# Substitutions in a nanobody against a Mov34/MPN/PAD-1 family protein

The target is a Mov34/MPN/PAD-1 family protein from Alkalibacillus.

Target sequence: MDKSRLVLPERIVKDMVKLAKTELPNECCGVLSGTNLQVTTFWPLVNEAQSPLYYKVSLNEYLKVKDEISRKGEQLIATFHSHPKTRAIPSYTDRFNHPDQTILMLILSLKVTPPELKGYYIEDVHSYVPYPIVINSQ

Starting nanobody, numbered sequentially: EVQLQASGGGLVQAGGSLRLSCAASRSLSDFQAFGWYRQAPGKQRELVASIFATGKTSYPDSVKGRFAISRDNAENTVYLQMNSLKPEDTAVYYCNTKLELNNSFWGQGTQVTVSS

The predicted pose of the binder on its target:
């Protein structure tokens, strides 16, 4: 619904942009956790693909992060990855590999200046909807 | 790395049934979704059944009511029960498992052939 919004601290947006720029020309990735669509923690992950066109994360490293999120009393809210050369639009591959409808997808594009951050609800491989993001001063 | 072994295919007459199995090399609880896909010669691979970590299942209209996906966490195995088979169901069937951040893995195919 248009009234539901992801709340994202400015400090986390800055960390995401810094990671994305540091990892150029490759995509970077990670996950976001918190409660009630309030993001409190950014978990950067290593892109083992080392590619500007897609990303791959170690299964065991990601499962460790999921365990840490749970131990922290938080929930996984969103995945995050960057598009160094394309707009912040989920590709077919992005949608195909996003099976959990309870988790949002955030994409940061470095194609434009300033960087473009977009959120999406992925319904299935054929259907996705923009999801509003509110950045607060935290 | 995850290995998926699909089995249970074969030749069956129209109207018959088959049960496919997909054995995983690690706990099914590590993943968010499992699926069965099929590909006939010259056609694109298509999804025929999904089961999610929540237990929710999904099927395209072409197989709804005839196919049933299930899982057995103790056996690390996902099943596809195929009933009322038609010649149009003839294809190589593949199992797949998914987790976020492009953690997607495919099994080897198993051939299903439905004779009229």
């Amino acid at each position: 619904m248009d009234k539901s919004r992801l709340v994202l601290p400015e400090r986390i947006v800055k960390d995401m942009v810094k990671l994305a720029k540091t990892e150029l020309p490759n995509e970077c990735c990670g996950v976001l956790s918190g409660t009630n669509l309030q993001v409190t923690t950014f978990w950067p992950l290593v892109n083992e693909a080392q590619s500007p066109l897609y990303y791959k994360v170690s299964l065991n490293e990601y499962l460790k992060v999921k365990d840490e999120i749970s131990r922290k009393g938080e929930q996984l809210i969103a995945t995050f990855h960057s598009h160094p050369k394309t707009r912040a639009i989920p590709s077919y591959t992005d949608r195909f590999n996003h099976p959990d409808q309870t988790i949002l997808m955030l994409i940061l594009s470095l194609k434009v200046t300033p960087p473009e951050l977009k959120g999406y609800y992925i319904e299935d491989v054929h259907s996705y909807v923009p999801y509003p993001i509110v950045i607060n001063s935290q | 790395e995850v290995q998926l072994q699909a089995s249970g295919g074969g030749l069956v007459q129209a109207g018959g049934s088959l049960r496919l199995s997909c054995a995983a090399s690690r706990s099914l609880s590590d993943f968010q979704a499992f699926g069965w896909y099929r590909q006939a010669p010259g056609k694109q691979r298509e999804l025929v059944a999904s089961i999610f970590a929540t237990g929710k299942t999904s099927y395209p209209d072409s197989v709804k009511g005839r196919f049933a996906i299930s899982r057995d966490n103790a056996e690390n195995t996902v099943y596809l029960q195929m009933n009322s088979l038609k010649p149009e169901d003839t294809a190589v069937y593949y199992c797949n498992t998914k987790l976020e951040l492009n953690n997607s893995f495919w099994g080897q195919g198993t051939q299903v052939t439905v004779s009229s």

None of these binders has been made or assayed; every structure and outcome is a computed prediction.

## Trial 1: F52W/K98I/L99N

The predicted grip of the F52W/K98I/L99N variant loosens drastically, leaving the starting design as the incumbent. In its CDR3, Lys98 packs against target Phe96 and Pro99, and Leu99 against target Tyr62, while Phe52 in CDR2 only grazes target Pro99. The variant has no reliable pose, so we cannot see which change does the damage.

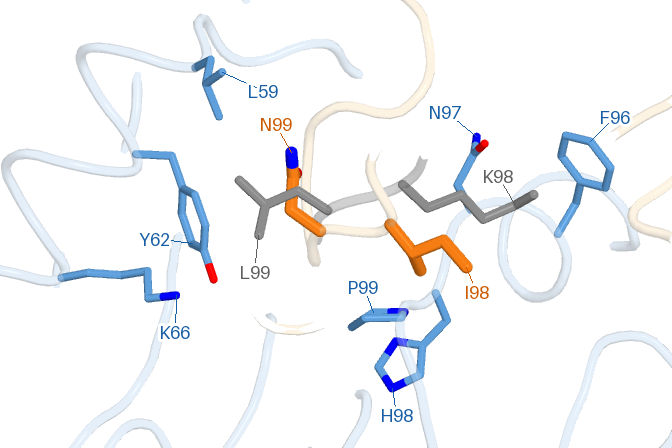
K98I and L99N near target Tyr62, Phe96 and Pro99, with old side chains in gray, new ones in orange and target residues in blue. Dashes in these pictures mark polar contacts in a single prediction; the text counts only contacts that most of the models share.

## Trial 2: Q32L/S58N

In the model, Q32L/S58N appears to compromise binding severely and is dropped. Binder Gln32 in CDR1 lies against target Asp100, whereas Ser58 in CDR2 has no steady partner. Leucine may be a poor neighbor for that carboxylate, but again there is no dependable pose to inspect.

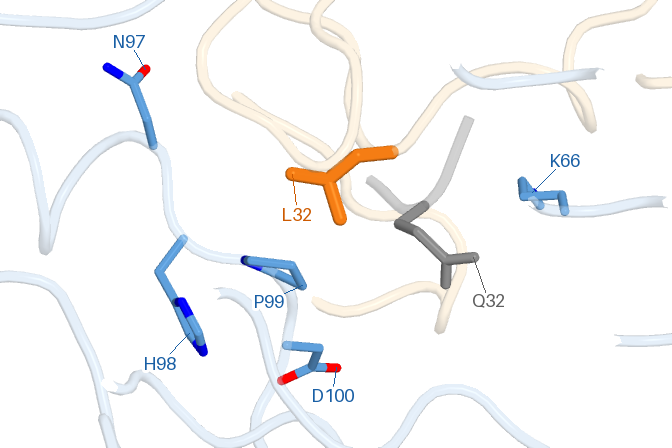
Q32L near target Pro99 and Asp100.

## Trial 3: L99A/E100L/N103L

Grafting L99A/E100L/N103L onto the incumbent improves its predicted grip, and all three are carried forward. Binder Glu100 has a hydrogen bond to target Tyr62 and a salt bridge to Lys66, but sits close to the like-charged Asp100. Leucine gives up those bonds and the repulsion, packing against target Tyr62, Leu76, Thr79 and Ile103.

Binder Leu103 extends the asparagine's contact with target Leu59 to Val57 and Tyr62. I infer that better nonpolar packing outweighs the costs, which include binder Ala99 only brushing the target and Asn102 losing its hydrogen bond to target Asn97.

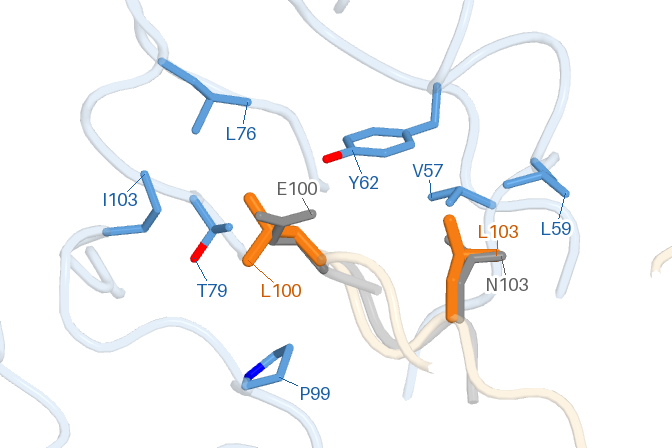
E100L and N103L among target Val57, Leu59, Tyr62, Leu76, Thr79 and Ile103.

## Trial 4: Q32N/S104N

The modelled grip of the Q32N/S104N variant tightens, making it the incumbent. The shorter amide at binder position 32 still packs against target Pro99 and Asp100, and now hydrogen-bonds to the latter. In CDR3, Asn104 hydrogen-bonds to target Asn97, which the serine hardly reaches. Either new bond could contribute.

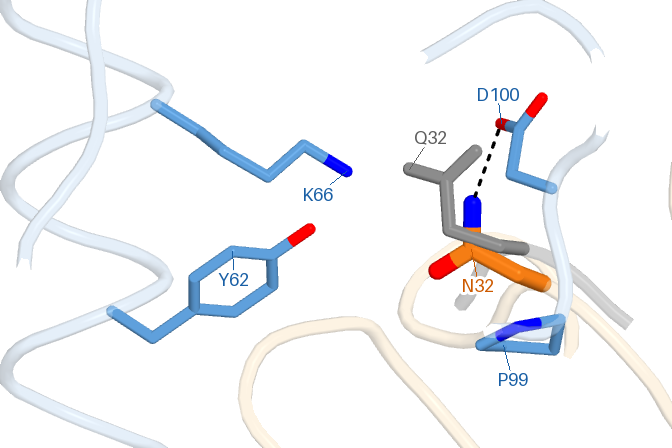
Q32N beside target Pro99 and Asp100.

## Trial 5: F52R/L100M/N104E

By prediction, F52R/L100M/N104E appears to be neutral, so the incumbent stays. Binder Arg52 gains a hydrogen bond to target Gln101, and Met100 exchanges target Leu76 for the His98–Asp100 loop. Binder Glu104 rests on target Phe96 instead of bonding to Asn97, and binder Asn32 loses its hydrogen bond too. The gains and losses may cancel.

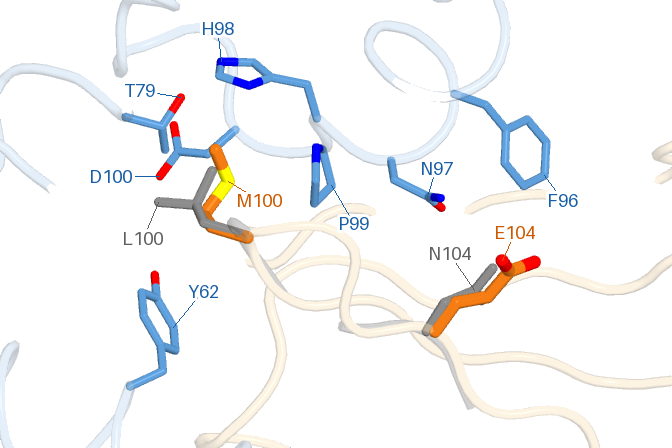
L100M and N104E with target Tyr62, Thr79 and the Phe96–Asp100 stretch.

## Trial 6: D30L/L101V/N102G

Adding D30L/L101V/N102G to the incumbent greatly loosens its predicted grip, and the set is discarded. Binder Leu101 sits among target Val31, Tyr55, Val57, Tyr62 and Thr79. The shorter valine picks up Cys29 and Leu45 but loses Val31, Tyr62 and Thr79. Binder Gly102 gives up the asparagine's hydrogen bond to the target Tyr55 backbone. Since binder Leu30 keeps the aspartate's contact with target Leu63, I suspect the CDR3 changes.

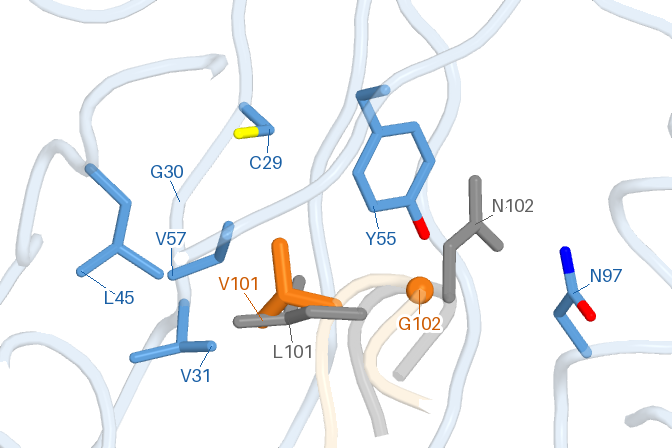
L101V and N102G near target Cys29, Val31, Leu45, Tyr55, Val57 and Asn97.

## Trial 7: L101Y/N102K

The computed grip of the L101Y/N102K variant loosens sharply, and the incumbent stands. Binder Tyr101 leaves most of the leucine's partners behind and hydrogen-bonds to target Asp94, suggesting that the nonpolar pocket accommodates its bulk and hydroxyl poorly. Binder Lys102 packs against target Tyr54 and Asn97 but lacks the bond to the Tyr55 backbone.

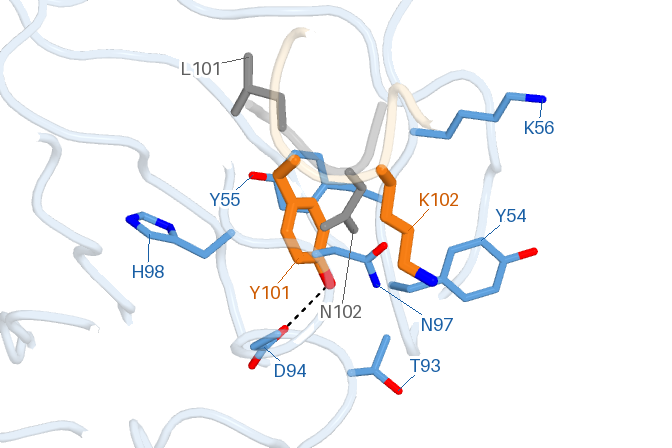
L101Y and N102K near target Tyr54, Tyr55, Asp94 and Asn97.

## Trial 8: K56R/T57L/L101M

In the calculation, K56R/T57L/L101M appears to boost binding, and this becomes the incumbent. Binder Met101 keeps all the leucine's partners and adds target Cys29, Gly30 and Leu45, as one might expect of a flexible, unbranched chain reaching further in. In CDR2, Arg56 only skims target Gln101, like the lysine, and position 57 has no steady contact either way. Methionine is the likeliest contributor, though it is not tested alone.

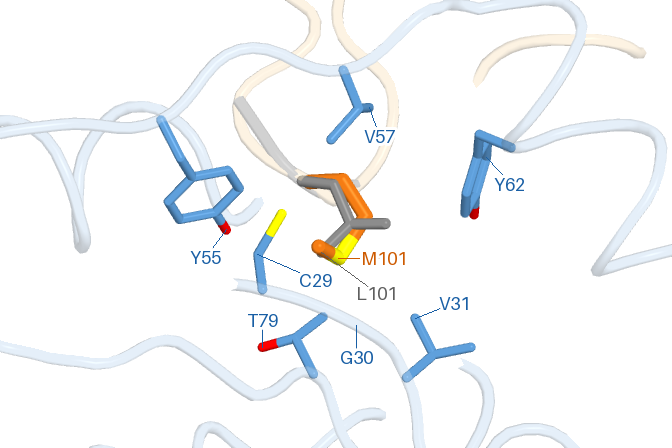
L101M among target Cys29, Gly30, Val31, Tyr55, Val57, Tyr62 and Thr79.

## Trial 9: D30N/F31W/A33V

Introducing D30N/F31W/A33V loosens the incumbent's predicted grip, so none is kept. In CDR1, Asn30 still meets target Leu63 and Val33 settles against target Pro99, but the larger Trp31 loses the phenylalanine's contact with target Leu59. Binder framework residues Tyr37 and Trp106 also come off target Phe96. These packing losses plausibly explain the decline.

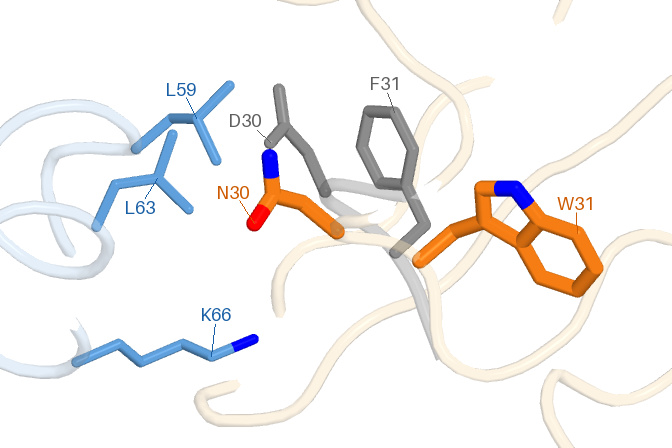
D30N and F31W near target Leu59 and Leu63.

## Trial 10: R56Y/L100I

The R56Y/L100I variant is expected to grip the target more loosely and is set aside. Binder Tyr56 loses a marginal contact with target Gln101. Binder Ile100 keeps most of the leucine's partners, trading target Asp100 for Pro99, while binder Trp106 leaves target Phe96. Beta branching may fit less comfortably here, but the contacts offer no clear explanation.

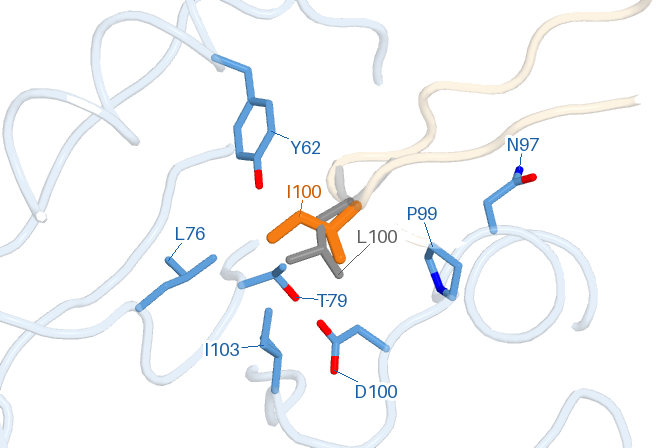
L100I among target Tyr62, Leu76, Thr79, Pro99, Asp100 and Ile103.

## Trial 11: T54S/K98R/M101F

As modelled, T54S/K98R/M101F appears to compromise binding, and the incumbent remains. Binder Phe101 retains the methionine's partners except target Gly30 and gains a backbone hydrogen bond with Val57. Binder Arg98 adds a bond to the target Phe96 backbone, and position 54 stays out of contact.

However, binder Leu100 loses target Leu76, and binder Asn102 loses its bond to the target Tyr55 backbone. The rigid ring may fit only by displacing its neighbors.

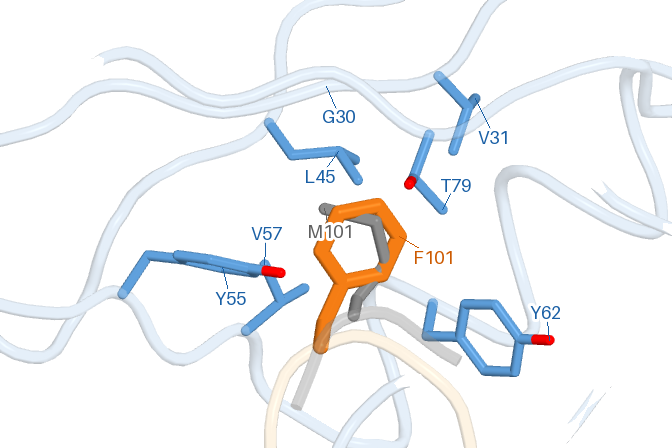
M101F among target Gly30, Val31, Leu45, Tyr55, Val57, Tyr62 and Thr79.

## Trial 12: F52Y/R56T

Grafting F52Y/R56T onto the incumbent leaves its predicted grip about the same, and neither is adopted. Binder Tyr52 packs more firmly against target Pro99, while Thr56 loses the arginine's glancing contact with target Gln101. Both CDR2 positions seem peripheral.

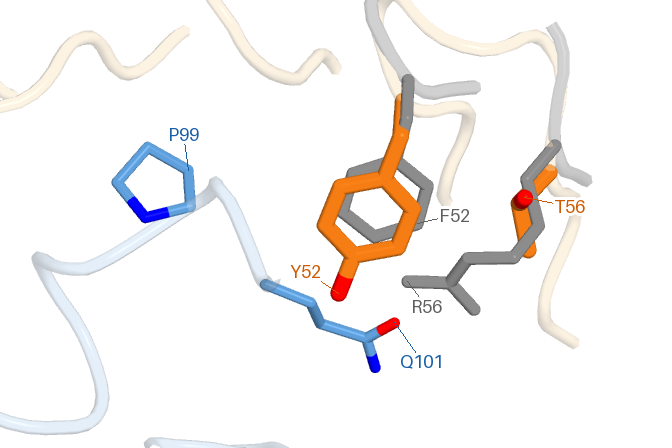
F52Y and R56T near target Pro99 and Gln101.

## Trial 13: D30E/A33L

The modelled grip of the D30E/A33L variant neither tightens nor loosens, so the incumbent holds. Binder Glu30 meets target Leu63 just as the aspartate does. Binder Leu33 packs against target Pro99, which alanine only brushes, with no evident net benefit.

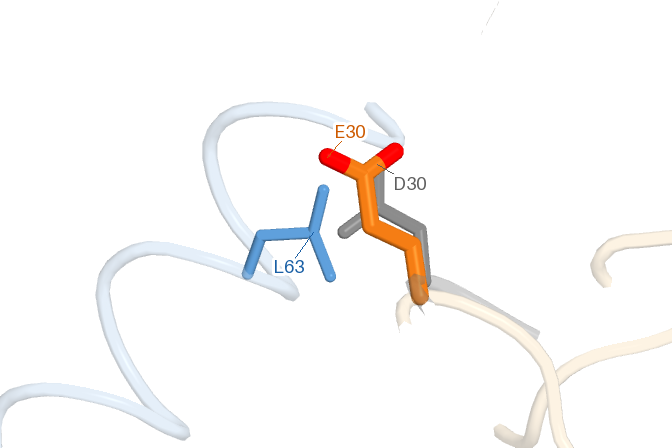
D30E beside target Leu63.

## Trial 14: R26Y/N32Q/R56N

In the prediction, R26Y/N32Q/R56N appears to weaken binding and is not retained. In CDR1, Tyr26 preserves the arginine's packing on target Leu59 and hydrogen bond to Asn60, and adds Leu63. Binder Asn56 has no steady contact. Restoring binder Gln32 removes the hydrogen bond to target Asp100, a plausible cost, although binder Trp106 also slips off target Phe96.

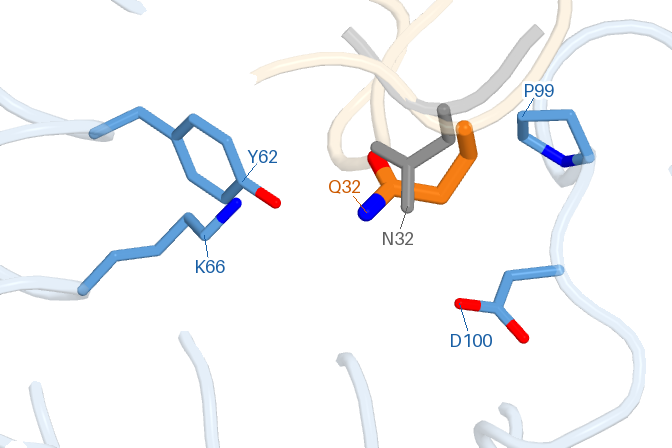
N32Q beside target Pro99 and Asp100.

## Trial 15: D30S/L100I/M101I

Placing D30S/L100I/M101I on the incumbent loosens its predicted grip substantially, and the set is rejected. Binder Ser30 keeps target Leu63, and Ile100 again trades target Asp100 for Pro99. Binder Ile101 falls short of target Cys29 and Gly30, and binder Leu103 loses target Val57. Adjacent beta-branched residues may keep CDR3 from seating fully.

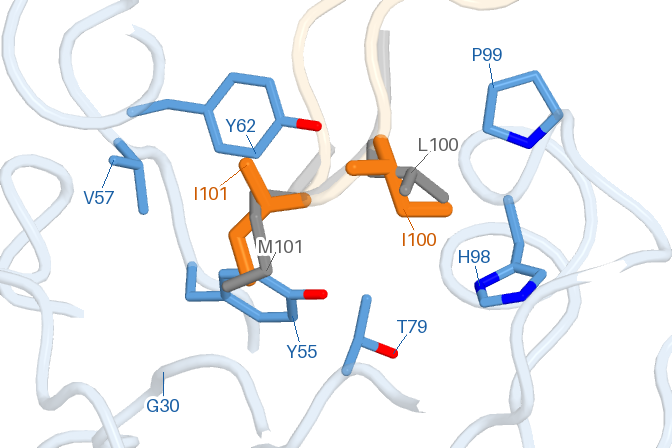
L100I and M101I near target Gly30, Tyr55, Val57, Tyr62, Thr79 and Pro99.

## The resulting design

The best design is the incumbent from trial 8, carrying Q32N/K56R/T57L/L99A/E100L/L101M/N103L/S104N. It is predicted to bind far better than the starting nanobody, with a confidently modelled interface.

Final sequence: EVQLQASGGGLVQAGGSLRLSCAASRSLSDFNAFGWYRQAPGKQRELVASIFATGRLSYPDSVKGRFAISRDNAENTVYLQMNSLKPEDTAVYYCNTKALMNLNFWGQGTQVTVSS

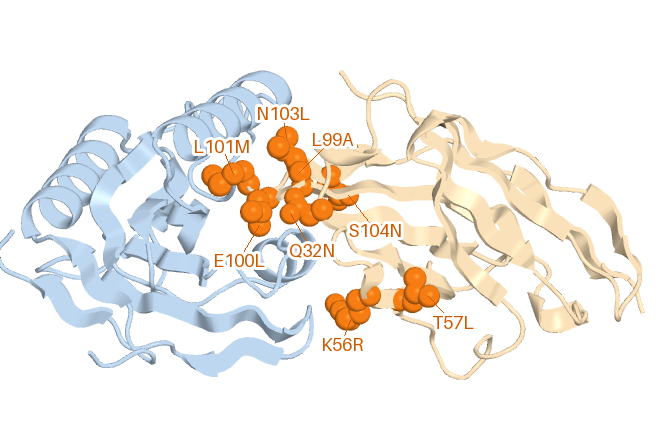
The whole final complex, with the target in pale blue, the binder in pale orange and side chains that differ from the start as orange spheres.

## What this target wants from a binder

The predictions favor a nonpolar CDR3 core, with the caveat that no substitution is tested alone. At binder position 101 they favor methionine, whose flexible chain reaches target Cys29, Gly30 and Leu45 while holding Val31, Tyr55, Val57, Tyr62 and Thr79. Leucine is serviceable, but every variant with a beta-branched or aromatic residue there loses ground. Binder position 100 suits leucine, or perhaps methionine, against target Tyr62, Thr79 and Ile103; glutamate and isoleucine look less suitable. Binder Leu103 covers target Val57, Leu59 and Tyr62.

Around this core, the models favor short amides: binder Asn102 for the target Tyr55 backbone, Asn32 for target Asp100 and Asn104 for target Asn97. The last two bonds can apparently be traded for other contacts, whereas every variant that loses the first fares worse.

The favored design also keeps binder Arg26 and Phe31 on target Leu59, and binder Tyr37, Lys98 and Trp106 on target Phe96. Extra contacts from binder positions 33 and 52 bring no evident predicted gain, and bulk that disturbs the existing packing is best avoided.